# Substitutions at the interface of a minibinder and an anti-sigma factor antagonist

The target was an anti-sigma factor antagonist from Coriobacteriia, or possibly one domain of it: MALSITTTGPASERLVTVTGEVDVSNAAELRSELDTALATGASTVRVDLAGVPYIDSTGIGVLVGAAHRADEAGADLAVLNPQRNVARVLDMLGVSGELGIGD

The starting binder was a helical miniprotein of 91 residues: SDELIDELGEQAREILEEHGVEENIEKAVEAFKKLAKEVVEKVKEEEPKEEELKKYIGEFGKKLYKVFKELGIDPDLSAPLELLLVVALNQ

Computed backbone of the complex, before any changes:
């Protein structure tokens, strides 16, 4: 499945919708889209993973790194609709609260 | 203990090498080992519950991210290395 990333919403509140599998071959596309959303000065960036059936450690690194950069910029980055396995990994890394992933 | 930290350090080095890290790799591995040792020691001394352990792991990840950024290393590599520590703590 080809990776598709669509960024919508007003400049201050971006929604990044991701569809497809994320791995080392395409994680840079996700990184670029998240960094662009943050660079435009968004105060809120939401990353919707409902369409992501699989993400590897490289993709997880992109999400966690983007969360760190959002924190440095004073922006709020949240992950929406992660599948259970993705949510569990983010929880084990101790970043689920920062990413708005509830219990 | 020190043997676990040394083994984790070599595993971290392999990951960094696989991602093309050459400059400052020794400093990155030493920072990883120092930070990992701090968590391992806290876990042994405090026997923290799951929620507190997650906080220690998250703080570790954030510190490692910052160190990698300062060393000019792709800071997104901090998460794969953080996973090494998580796996080791579950052993």

The site lay mostly on the target's helices. There, Ile60, Val64, Met92 and Leu93 offered nonpolar surface, while Gly61 and Gly65, lacking side chains, allowed a close approach. The target's Arg31, His68, Arg69, Glu72, Asp91 and Glu98 supplied polar and charged groups. The binder faced this site mainly with helices 3 and 4 and the loop between them.

Every structure and binding effect described here was computed, not measured. Each design was made from the template, meaning the best design up to that point, and compared with it. All substitutions were in the binder, and target residues are identified as such.

## Leu83→Asn

Leu83, on helix 4, rested against target Leu93. Here Leu83→Asn sharply lowered predicted binding.

No reliable bound arrangement emerged, and the starting design remained the template. In this sequence context, a polar amide may have been a poor replacement for leucine's nonpolar contact.

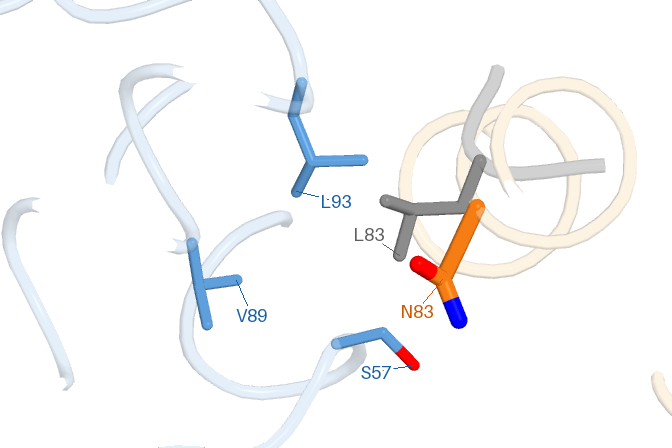
Leu83→Asn, with the old side chain in gray, the new one in orange, and target Ser57, Val89 and Leu93 in blue. Dashes in these pictures mark polar contacts in a single prediction; the discussion ignores those that don't recur across predictions.

## Tyr65→Thr and Val86→Leu

Tyr65, on helix 3, lay against target Gly65 and His68 and hydrogen-bonded to target Arg69. Val86, on helix 4, touched target Met92. Together, the substitutions greatly weakened predicted affinity.

The binder could not be placed with confidence, and neither change was kept. Threonine probably could not cover the surface that the aromatic ring had, although the larger leucine may also have contributed.

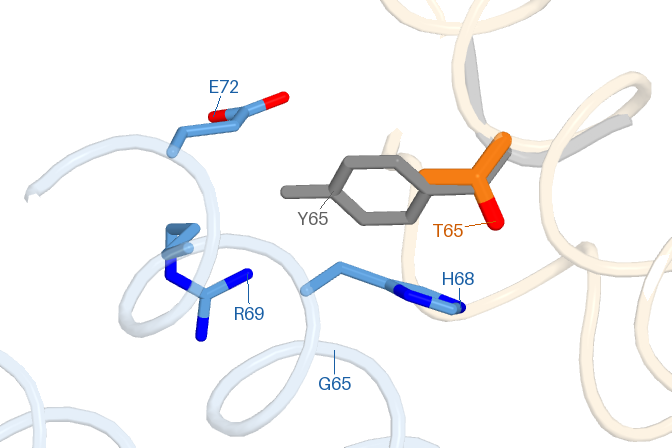
Tyr65→Thr, overlaid on the earlier design's pose, with target Gly65, His68, Arg69 and Glu72.

## His19→Arg, Ile57→Thr, Asp76→Pro and Glu82→Ala

His19, on helix 1, grazed target Thr58, while Ile57 (helix 3) and Glu82 (helix 4) both met target Leu93. Asp76, on helix 4, touched target Gly61 and formed salt bridges with target Arg31 and Arg69. In the calculations, this set appeared to compromise binding severely.

The complex was uncertain, and the set was dropped. Losing the aspartate's charge and trimming the side chains around target Leu93 were both plausible causes.

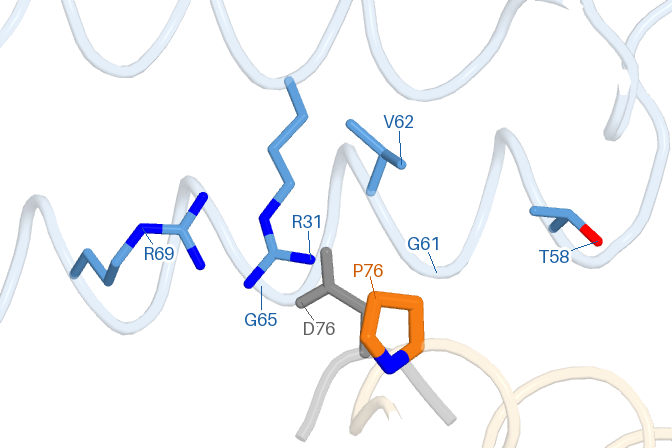
Asp76→Pro near target Arg31, Gly61 and Arg69.

## Tyr65→His

This design changed only the tyrosine that contacted target Gly65, His68 and Arg69. With Tyr65→His in place, the binder was predicted to fall far short of the template.

It had no dependable pose and was set aside. The result suggested that a smaller, more polar ring could not stand in for tyrosine's broad face on the target helix.

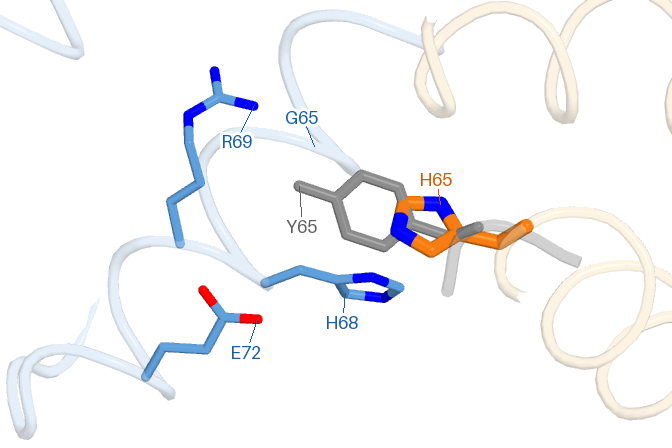
Tyr65→His beside target Gly65, His68, Arg69 and Glu72.

## Gly61→Leu and Lys62→His

On binder helix 3, Gly61 brushed target His68 and Lys62 leaned against it. Had this pair been adopted, it would have displaced a far better predicted binder, so the template stayed.

The new contacts could not be established. Leucine may have crowded a space that suited glycine, but its effect could not be separated from the loss of lysine.

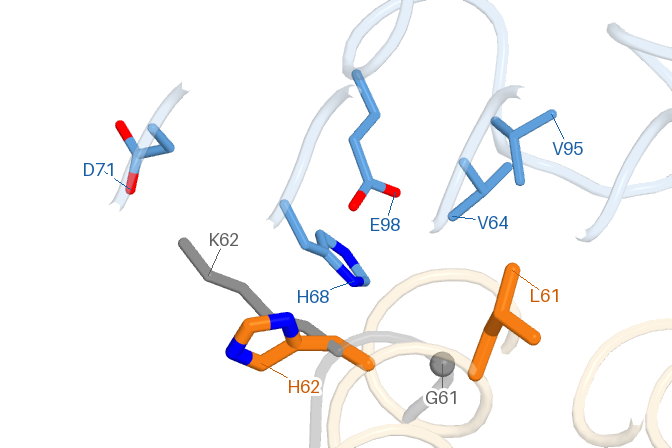
Gly61→Leu and Lys62→His with target Val64, His68 and Glu98.

## Lys63→Arg and Ala79→Val

Lys63, on helix 3, had no lasting target contact, and Ala79, on helix 4, touched target Val64. Given these substitutions, binding was expected to improve, and the design became the template.

Val79 reached target Ile60 and Gly61 as well as Val64, whereas Arg63 made no consistent contact. Valine's two methyl groups probably filled spare nonpolar space, although neither substitution was tried alone.

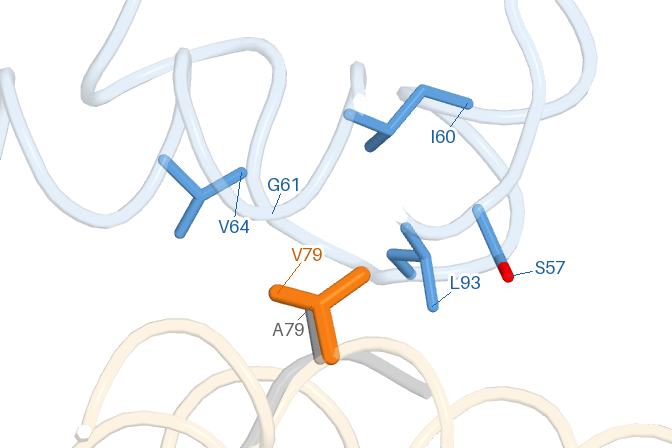
Ala79→Val among target Ser57, Ile60, Gly61, Val64 and Leu93.

## Gly58→Gln and Asp76→Gln

Gly58, on helix 3, lightly touched target Leu93 and Gly94, and Asp76 paired with target Arg31 and Arg69. Here the two glutamines lowered modelled binding substantially and were discarded.

No trustworthy pose resulted. A neutral amide cannot replace a carboxylate in a salt bridge, which offered one explanation, and added bulk at position 58 offered another.

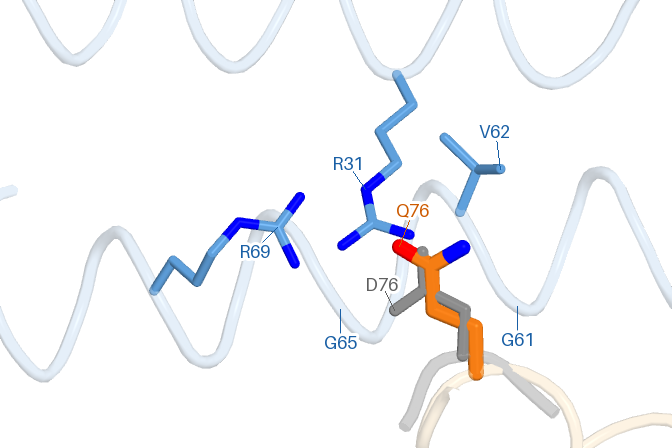
Asp76→Gln with target Arg31, Gly61 and Arg69.

## Ile57→Val and Glu82→Phe

Ile57 and Glu82 contacted target Leu93 from neighboring helices. This pair of substitutions left predicted affinity much weaker and was not retained.

The binder's placement was unclear. Shortening the isoleucine may have loosened the packing, or the rigid phenyl ring may have fitted poorly where a flexible polar chain had been.

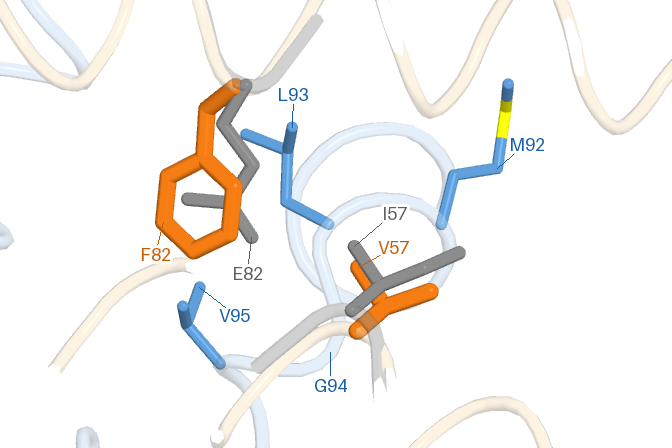
Ile57→Val and Glu82→Phe near target Met92, Leu93, Gly94 and Val95.

## Gly58→Ser, Tyr65→Asn, Val79→Trp and Pro80→Gln

Gly58 skimmed target Leu93 and Gly94, and Tyr65 engaged target His68 and Arg69. On helix 4, Val79 covered target Ile60, Gly61 and Val64, and Pro80 met target Ser57. As computed, the combination appeared to damage binding badly.

It yielded no convincing complex and was dropped. Removing the tyrosine ring and putting tryptophan into a space that suited valine were the likeliest liabilities.

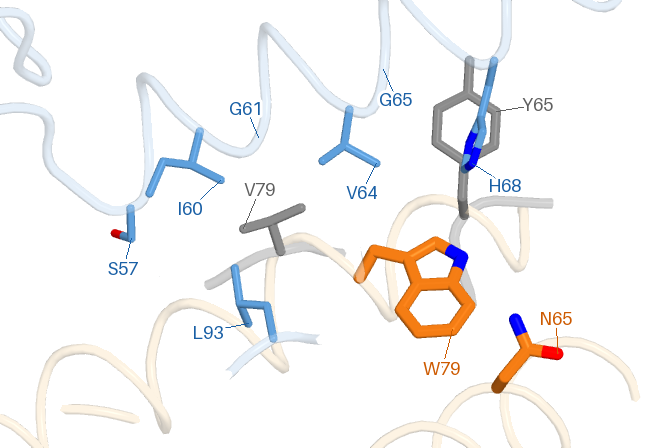
Val79→Trp and Tyr65→Asn with target Ile60, Gly61, Val64, Gly65 and His68.

## His19→Leu and Tyr65→His

His19 made only glancing contact with target Thr58, while Tyr65 met target His68 and Arg69. With both substitutions in place, the binder greatly underperformed the template in the prediction.

The pose was again unreliable, and the template stood. Histidine at position 65 had already fared poorly alone, so it probably accounted for much of the loss.

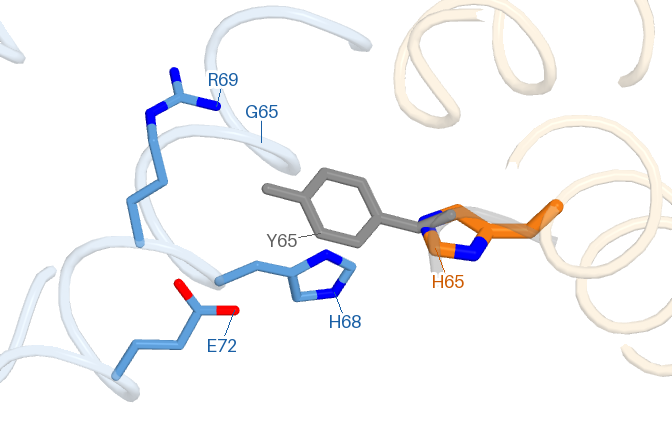
Tyr65→His near target Gly65, His68, Arg69 and Glu72.

## Lys27→Glu, Val67→Ala, Val79→Ala and Glu82→Leu

Lys27 (helix 2) and Val67 (helix 3) had no regular target partners. Val79 sat on target Ile60, Gly61 and Val64, and Glu82 on target Leu93. If carried forward, these substitutions would have given much poorer predicted binding, so the template was kept.

No clear binding mode was found. Returning to alanine at position 79 presumably surrendered valine's extra packing, but the other changes could also have mattered.

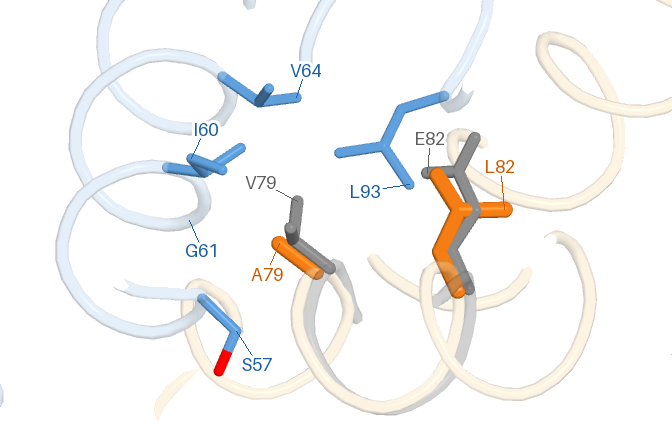
Val79→Ala and Glu82→Leu with target Ile60, Gly61, Val64 and Leu93.

## Glu82→Gln

Glu82 held a negatively charged side chain against target Leu93. Given Glu82→Gln, binding was expected to be greatly improved, and this design became the template.

Gln82 kept the packing and added a hydrogen bond to the backbone of target Leu93, although Tyr65 lost its bond to target Arg69. Glutamine has nearly the shape of glutamate, but it can donate a hydrogen bond and costs less to remove from water. Both properties probably helped.

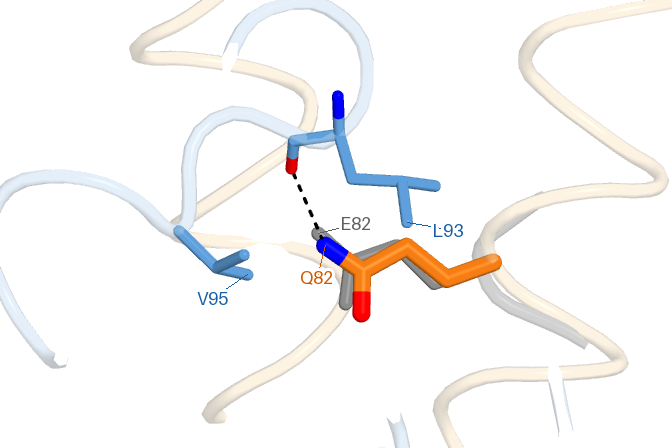
Glu82→Gln beside target Leu93 and Val95.

## Gln82→Arg

Gln82 lay against target Leu93 and bonded to its backbone. Here Gln82→Arg lowered predicted binding, so glutamine stayed.

Arg82 bonded to the backbones of target Leu93 and Gly94, touched target Leu93 and Val95, and formed a salt bridge with target Glu98. These richer contacts did not explain the decline. The cost of confining and partly burying a long, charged chain may have outweighed them.

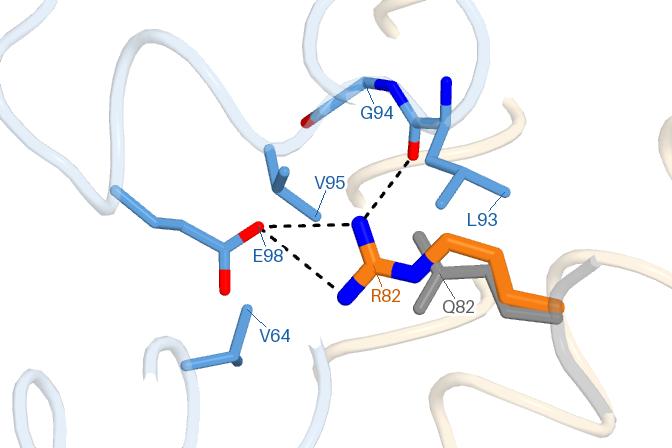
Gln82→Arg with target Leu93, Gly94, Val95 and Glu98.

## Tyr65→Phe and Leu83→Ile

In this template, Tyr65 rested on target Gly65 and His68, and Leu83 on target Ser57 and Leu93. The pair weakened computed affinity and was not kept.

Both new side chains retained those partners. Elsewhere, His19 lost a hydrogen bond to target Thr58, and Lys62 moved from target Glu98 to His68. A subtle shift in how the binder sat may have been responsible.

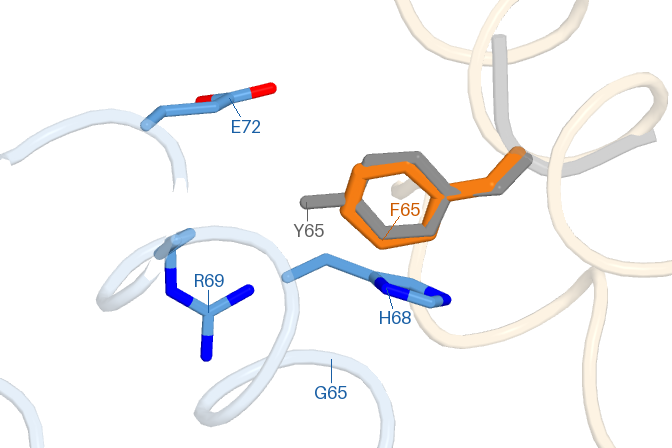
Tyr65→Phe with target Gly65, His68, Arg69 and Glu72.

## Asp2→Asn, Glu17→Lys, Leu83→Asn and Leu84→Ala

Leu83 touched target Ser57 and Leu93, whereas Asp2 and Glu17 (helix 1) and Leu84 (helix 4) had no persistent target contacts. In the calculations, the set appeared to boost binding, and it became the template.

Asn83 kept leucine's partners, and Gln82 lost its packing against target Leu93 but retained the hydrogen bond. The contacts did not explain the gain. Leu83→Asn had been very unfavorable in the starting design, so its effect seemed to depend on context, perhaps on nearby Val79, Gln82 or Ala84.

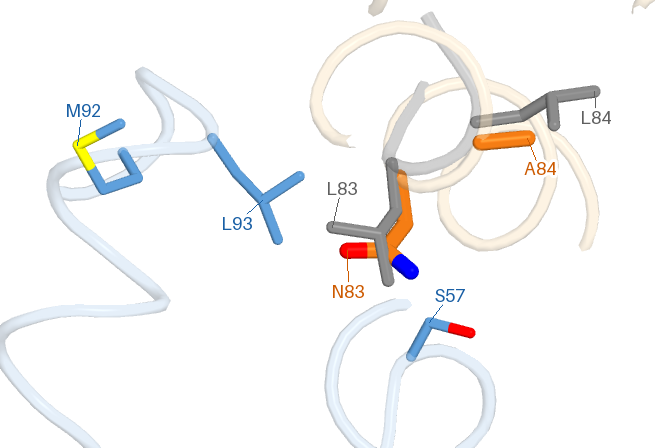
Leu83→Asn and Leu84→Ala with target Ser57, Met92 and Leu93.

## Glu50→Arg, Lys54→Gly, Asp74→Glu and Val79→Ile

On helix 3, Glu50 sat near the like charge of target Asp91, with which Lys54 formed a salt bridge. Asp74, in the loop, paired with target Arg31, and Val79 covered target Ile60, Gly61 and Val64. With these substitutions in place, the binder was predicted to trail the template by a wide margin, and none was kept.

Both salt bridges disappeared: Gly54 only grazed the target, and Glu74, like Arg50, found no stable partner. Ile79 additionally reached target Ser57. Gln82 regained packing on target Leu93 as Asn83 lost it, and Val86 touched target Met92 again. The lost charge pairs probably outweighed any added packing.

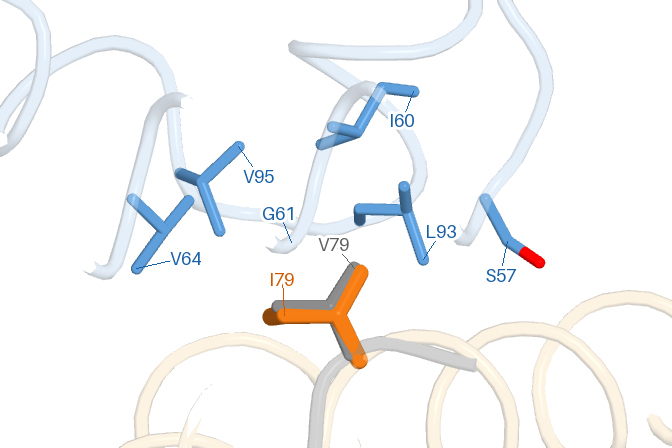
Val79→Ile among target Ser57, Ile60, Gly61 and Val64.

## The resulting design

The best design carried Asp2→Asn, Glu17→Lys, Lys63→Arg, Ala79→Val, Glu82→Gln, Leu83→Asn and Leu84→Ala. Its interface was modelled with confidence, and it was predicted to bind far better than the starting design.

Its sequence was: SNELIDELGEQAREILKEHGVEENIEKAVEAFKKLAKEVVEKVKEEEPKEEELKKYIGEFGKRLYKVFKELGIDPDLSVPLQNALVVALNQ

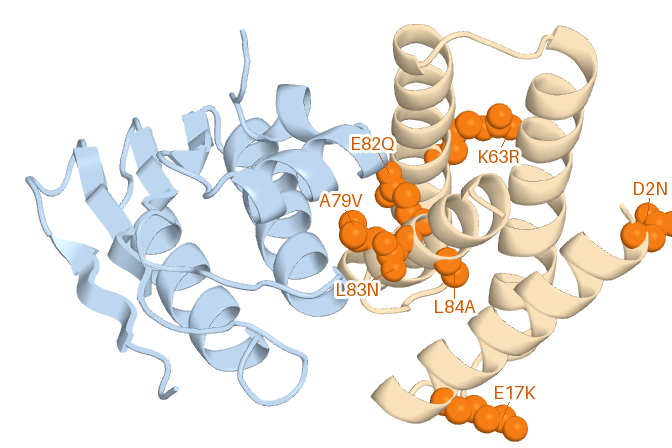
The whole final complex, with the target in pale blue, the binder in pale orange and the substituted side chains as orange spheres.

## What this target wants from a binder

The predictions favored a modest nonpolar side chain, valine, at binder position 79, facing target Ile60, Gly61 and Val64. At position 82 they favored glutamine, a neutral hydrogen-bond partner for the backbone of target Leu93, a residue also contacted by the binder's Ile57, Asn83 and Val86. Tyrosine was preferred at position 65, over target Gly65 and His68, while the choice at position 83 depended on context.

Complementary charges surrounded this center, although none was tested alone. The binder's Asp74 and Asp76 met target Arg31, Asp76 also met target Arg69, Lys54 met target Asp91, and Lys69 met target Glu72.

The predictions argued against smaller polar residues at position 65 and a charge of either sign at position 82. Less directly, because the changes came in groups, they also disfavored added bulk at binder Gly58 and Gly61, tryptophan at position 79, and removal of the salt bridges at positions 54, 74 and 76.